# Changing a minibinder against UPF0310 protein J7E83_11075

The target is UPF0310 protein J7E83_11075 from Actinomycetes, possibly just one domain of it. Its binding site spans helices, strands and loops, with basic side chains set among hydrophobic ones.

Target sequence: MNAWLGVVSAEHVRRGVSLGIAQIGHGKRAGLARMKAGDTLVYYSPVERLGDGTPLRRFTALGTIEDDEIWQADEGDFKPFRRRVRYEDATPVDVDSVKSLLRLTDSPNWGYQLRRGLIPLEEADVQILRSRMT

Starting 64-residue binder: QSEDEKEDEILEKVFLRLAEKYGEEFEDPSEVKEIWKEIKNAKSEDLTEMEELLREEYEEVKNQ

The binder meets this site with three helices and their connecting loops. All structures and binding effects here are computed, and none has been tested experimentally. Each mutant is made from, and compared with, the best design so far, called the working design. Changes are always in the binder, and target residues are marked as such.

## Lys21 to Leu and Tyr22 to His

Changing Lys21 to Leu and Tyr22 to His in helix 1 is predicted to impair binding. Both positions still rest against target Pro55, while His22 keeps the backbone hydrogen bond to target Arg57 and also reaches target Pro46. Nearby, binder Phe26 leaves target Tyr112. That loss may contribute, but neither change can be singled out.

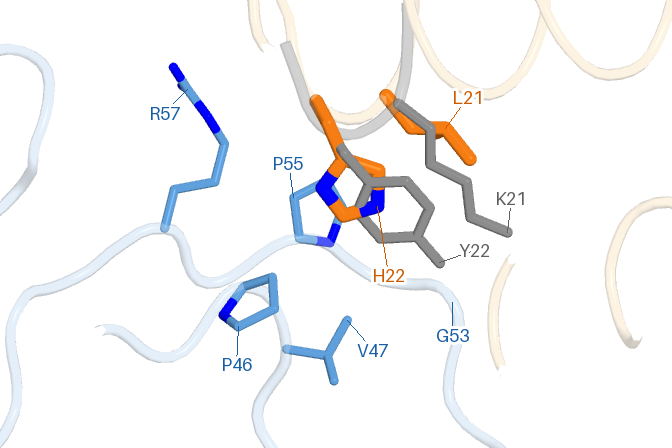
Lys21 to Leu and Tyr22 to His near target Pro46, Pro55 and Arg57, with old side chains gray, new ones orange and target residues blue. Throughout, dashed lines are the polar contacts of just the one model drawn; the text goes by what most predictions agree on, which may be fewer bonds.

## Met50 to Glu

The calculation strongly disfavors Met50 to Glu in helix 3. Methionine lies against target Pro46, Leu114 and Arg115, whereas the mutant cannot be placed reliably. Burying a charge among these largely nonpolar contacts probably costs more than the nearby arginine can repay.

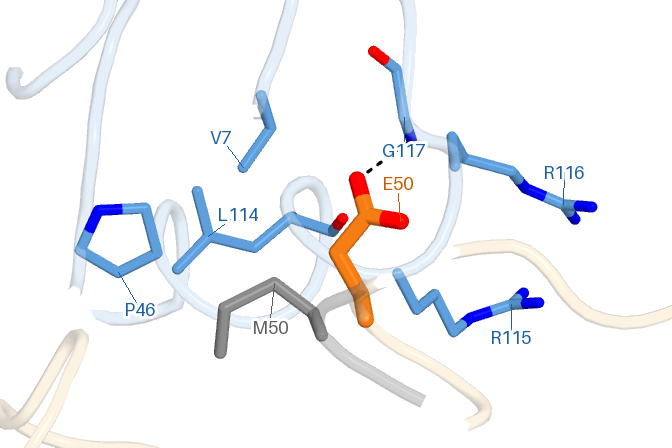
Met50 to Glu beside target Pro46, Leu114 and Arg115.

## Glu24 to Asp and Glu27 to Pro

Glu24 to Asp and Glu27 to Pro, both in the first loop, are predicted to improve binding greatly. The glutamates only graze the target. Asp24 now forms a salt bridge with target Lys99 and a hydrogen bond with target Trp110, and Pro27 meets target Tyr112 as binder Phe26 and Glu31 leave it. Binder Glu25 also settles against target Tyr44 and Arg57.

The shorter acid may aim its charge better, and proline may stiffen the loop, though their effects are not separated. Both enter the working design.

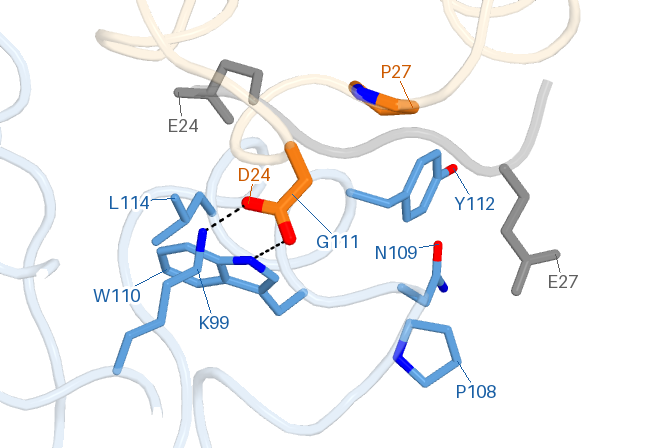
Glu24 to Asp and Glu27 to Pro with target Lys99, Trp110 and Tyr112.

## Glu38 to Arg

In helix 2, Glu38 to Arg is predicted to be highly damaging. The glutamate forms a salt bridge with target Arg115, and the mutant yields no dependable complex. Reversing the charge presumably turns attraction into repulsion.

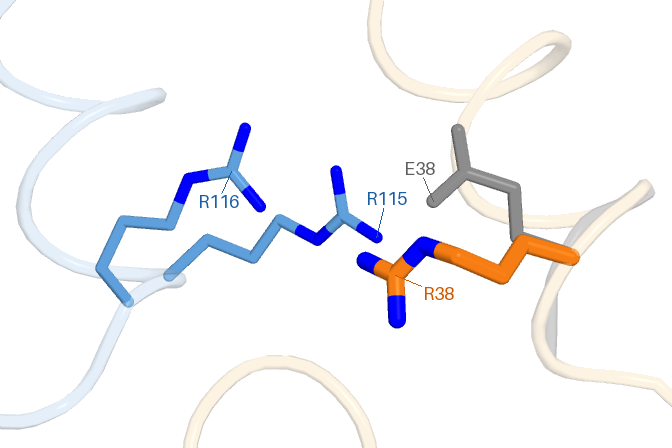
Glu38 to Arg, overlaid on the earlier design's pose, near target Arg115 and Arg116.

## Glu25 to Tyr

The loop change Glu25 to Tyr is heavily disfavored by the calculation. Glu25 hydrogen-bonds to target Tyr44, pairs with target Arg57 and lies along target Trp110 and Leu114. The mutant's placement is uncertain, but tyrosine cannot supply the salt bridge and may fit this space poorly.

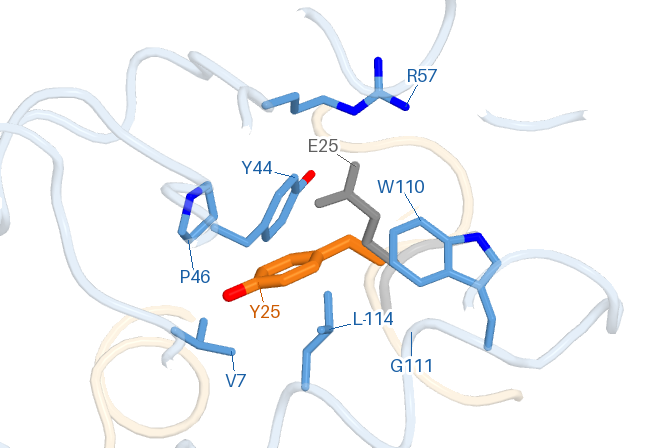
Glu25 to Tyr among target Tyr44, Arg57, Trp110 and Leu114.

## Glu52 to Met

Changing Glu52 to Met in helix 3 is predicted to be advantageous. Methionine gives up a hydrogen bond to target His26 and stays against target Leu50, while binder Pro27 and Ile35 lose touch with target Tyr112. These losses do not explain the gain, although a nonpolar neighbor may suit the leucine better. Met52 is carried forward.

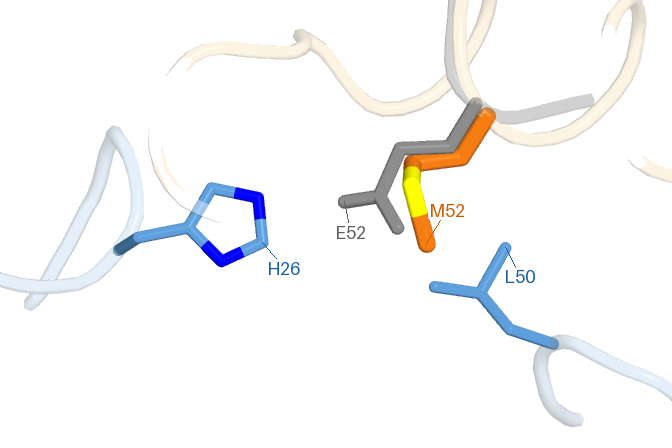
Glu52 to Met next to target His26 and Leu50.

## Leu47 to Lys

Leu47 to Lys, in the second loop, is predicted to impair binding. Either residue bonds to target His26 through the backbone, and binder Pro27 even regains target Tyr112. The contacts offer no clear reason for the result, and Leu47 stays.

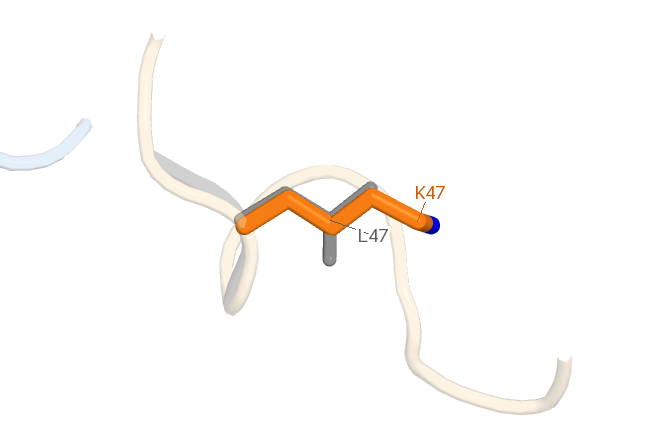
Leu47 to Lys, with no target residue near enough to show.

## Asp24 to Phe, Glu34 to Ser and Thr48 to Ser

The calculation disfavors the combination of Asp24 to Phe, Glu34 to Ser and Thr48 to Ser. Phe24 finds target Val7, Pro46 and Leu114 but abandons aspartate's bonds to target Lys99 and Trp110. Binder Glu25 picks up that lysine and loses its hydrogen bond to target Tyr44.

Ser48 still bonds to the backbone of target Arg115 but lacks threonine's packing there. Position 34, in helix 2, has no lasting contact either way. The new hydrophobic contacts apparently fail to offset the combined losses.

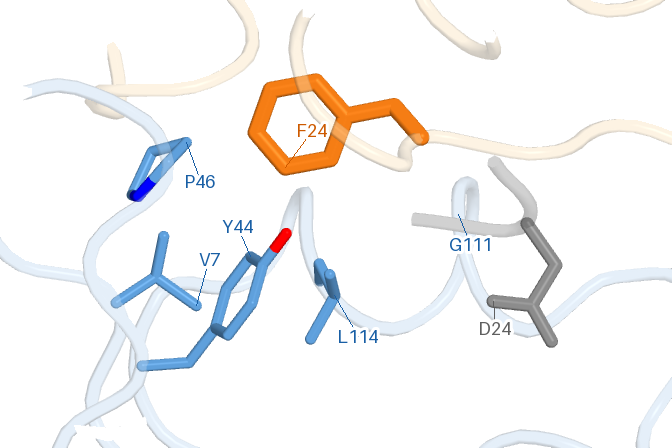
Asp24 to Phe near target Val7, Pro46 and Leu114, with the old binder overlaid on the new pose.

## Glu49 to Asp, Met50 to Trp and Leu53 to Ile

Together, Glu49 to Asp, Met50 to Trp and Leu53 to Ile in helix 3 are favored by the calculation. Trp50 keeps methionine's contacts with target Leu114 and Arg115, trades target Val7 and Pro46 for Tyr112, and hydrogen-bonds to the backbone of target Gly111. Asp49 touches less of the target than glutamate but keeps the bond to the backbone of target Ser9. Ile53 remains on target Pro46 and Val47, and binder Ile35 returns to target Tyr112.

Tryptophan's broad ring and hydrogen-bond donor offer a plausible explanation, but no mutant isolates that change. All three join the working design.

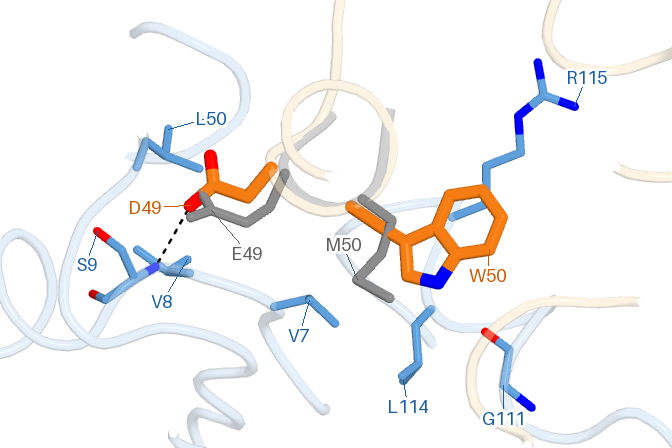
Glu49 to Asp and Met50 to Trp with target Ser9, Gly111, Leu114 and Arg115.

## Asp24 to Ser and Glu31 to Asp

Pairing Asp24 to Ser with Glu31 to Asp is predicted to be damaging. Serine preserves the hydrogen bond to target Trp110 but loses the salt bridge to target Lys99. Position 31 in helix 2 only brushes target Asn109 with either acid, so the missing charge at 24 is the likelier cause.

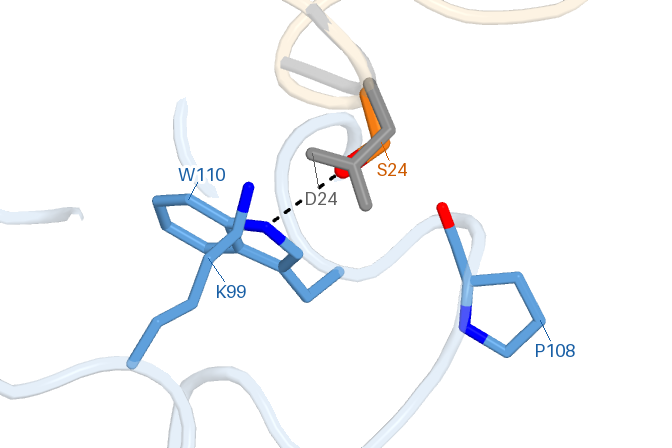
Asp24 to Ser beside target Lys99 and Trp110.

## Asp24 to Arg and Ile35 to Trp

The mutant with Asp24 to Arg and Ile35 to Trp is predicted to impair binding severely. Arg24 loses the bonds to target Lys99 and Trp110. Trp35 touches target Tyr112 and Arg115 as isoleucine does, yet binder Glu38 loses its salt bridge to that arginine and binder Trp50 leaves that tyrosine. Charge reversal in the loop and crowding from helix 2 could both contribute.

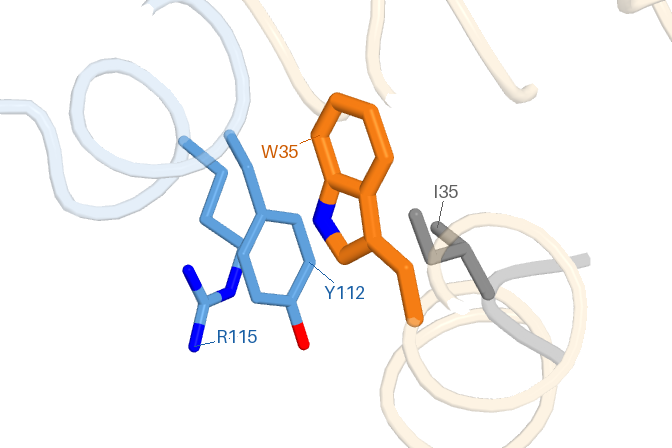
Ile35 to Trp against target Tyr112 and Arg115.

## Tyr22 to Asp

Tyr22 to Asp is strongly disfavored by the calculation. The helix 1 tyrosine covers target Pro46, Val47, Pro55 and Arg57, and no convincing bound arrangement emerges for the mutant. A small, charged side chain is probably a poor substitute for a ring on this mostly nonpolar patch.

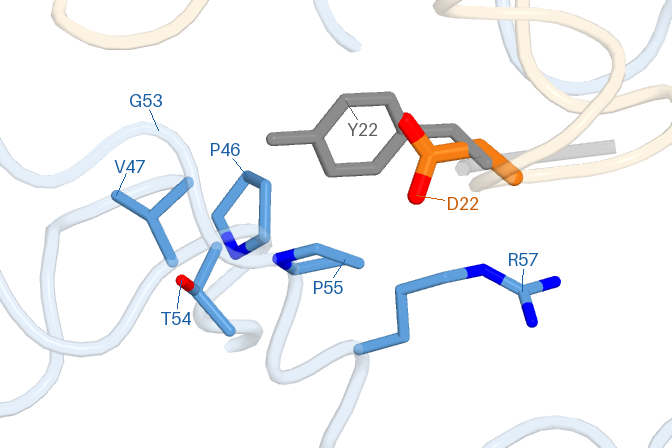
Tyr22 to Asp near target Pro46, Val47, Pro55 and Arg57.

## Glu31 to Lys

Glu31 to Lys is predicted to be tolerated, leaving binding about the same. Glutamate scarcely reaches target Asn109, whereas lysine leans on target Tyr112, and binder Glu25 slips off target Leu114. This position seems peripheral enough to accept either charge. The working design keeps Glu31.

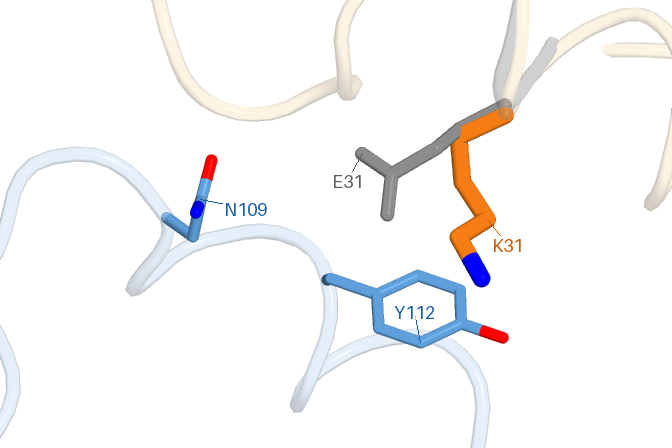
Glu31 to Lys with target Asn109 and Tyr112.

## Ile35 to Met and Glu56 to Tyr

Changing Ile35 to Met and Glu56 to Tyr is predicted to impair binding. Met35 keeps target Arg115 but loses target Tyr112, and binder Trp50 drops its bond to target Gly111. In helix 3, Tyr56 spreads along target Gly51 to Gly53, bonding to the backbone of target Asp52 instead of Gly51. The disturbance around position 35 may outweigh this added contact.

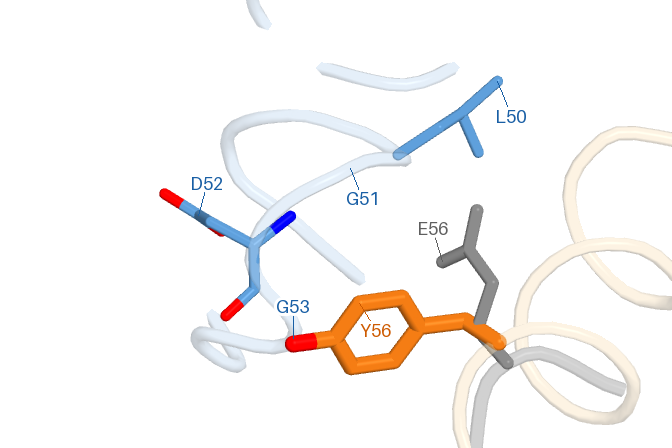
Glu56 to Tyr along target Gly51, Asp52 and Gly53.

## Glu25 to Gly, Ser44 to Thr and Glu51 to Gln

Combined, Glu25 to Gly, Ser44 to Thr and Glu51 to Gln are predicted to be very damaging. Glycine has no side chain to hold target Tyr44 and Arg57. Neutral Gln51 in helix 3 loses the salt bridge to target Arg115, as does binder Glu38. Loop position 44 stays at the fringe of target His26, which makes the two removed acids the main suspects.

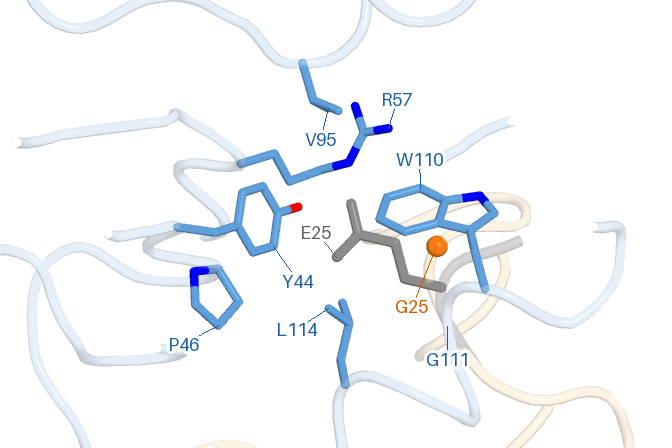
Glu25 to Gly among target Tyr44, Arg57, Trp110 and Leu114.

## Thr48 to Glu

The calculation disfavors Thr48 to Glu in the second loop. Threonine nestles against target Arg115 and Gly117 and hydrogen-bonds to the arginine's backbone. Glutamate touches target Arg116 and Gly117 without that bond, suggesting that a short hydroxyl side chain fits better here.

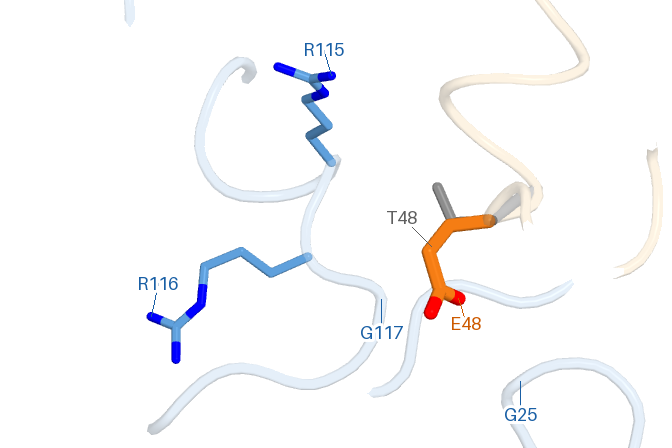
Thr48 to Glu beside target Arg115, Arg116 and Gly117.

## Glu51 to Asp and Glu56 to Ser

Glu51 to Asp with Glu56 to Ser is predicted to impair binding sharply. Asp51 retains the salt bridge to target Arg115 but no longer lies against it, and Ser56 loses the bond to the backbone of target Gly51. Binder Trp50 also parts from target Gly111 and Tyr112. Both new side chains are shorter, so reach may matter as well as charge.

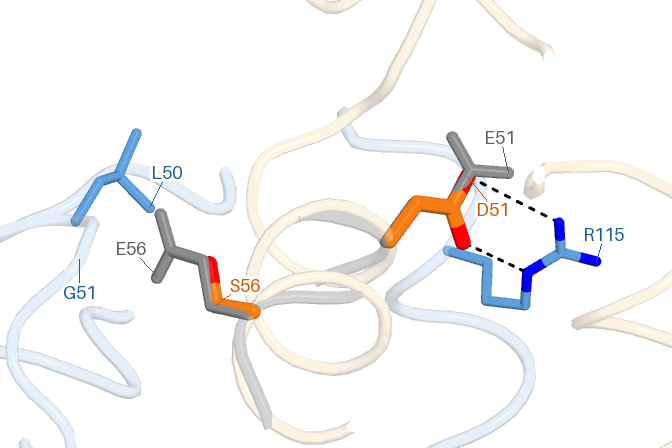
Glu51 to Asp and Glu56 to Ser with target Leu50, Gly51 and Arg115.

## Glu25 to Phe

Glu25 to Phe is disfavored by the calculation. The ring fits against target Tyr44, Pro46, Trp110, Gly111 and Leu114, but forfeits the hydrogen bond to target Tyr44 and the salt bridge to target Arg57. Packing seems to replace these only partly. The penalty is smaller than with tyrosine, whose extra hydroxyl may be hard to accommodate.

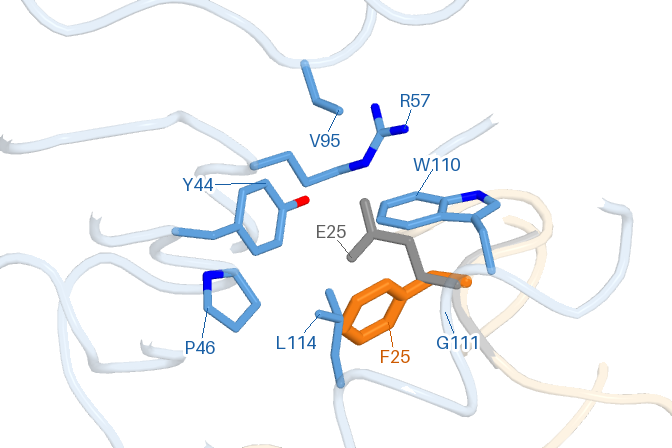
Glu25 to Phe surrounded by target Tyr44, Pro46, Arg57 and Trp110.

## The resulting design and the target's preferences

The best design carries Glu24 to Asp, Glu27 to Pro, Glu49 to Asp, Met50 to Trp, Glu52 to Met and Leu53 to Ile. The calculation favors it strongly over the start and models its interface with confidence.

Final sequence: QSEDEKEDEILEKVFLRLAEKYGDEFPDPSEVKEIWKEIKNAKSEDLTDWEMILREEYEEVKNQ

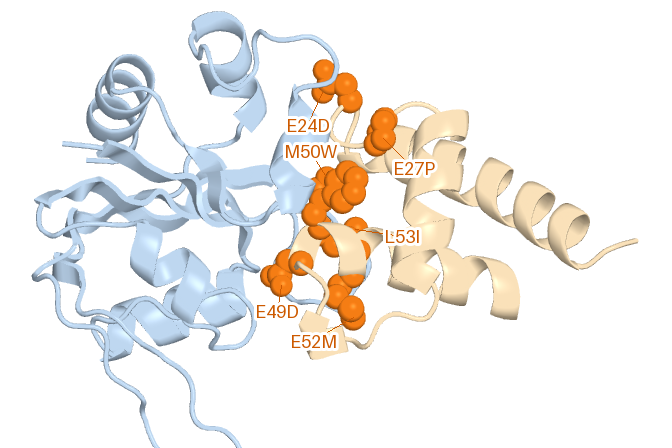
The final complex, with the target pale blue, the binder pale orange and side chains that differ from the start as orange spheres.

The predictions favor binder acids facing the target's basic residues: Asp24 at target Lys99, Glu25 at target Arg57, and Glu38 and Glu51 at target Arg115. Single changes support Glu25 and Glu38, while the evidence for Asp24 and Glu51 comes from combined mutants.

They also favor large rings on the nonpolar patches, with Tyr22 over target Pro46 and Pro55, and Trp50 against target Tyr112 and Leu114. Around these, the preferred design has aliphatic side chains at 35, 47 and 53, methionine at 52, and hydrogen bonds from Thr48, Asp49 and Glu56 to the target backbone.

The predictions argue against acids at 22, 48 or 50, aromatic rings at 25, and positive charge at 38 or 47. Less directly, they discourage removing the charge at 24, enlarging 35, and shortening or neutralizing 51.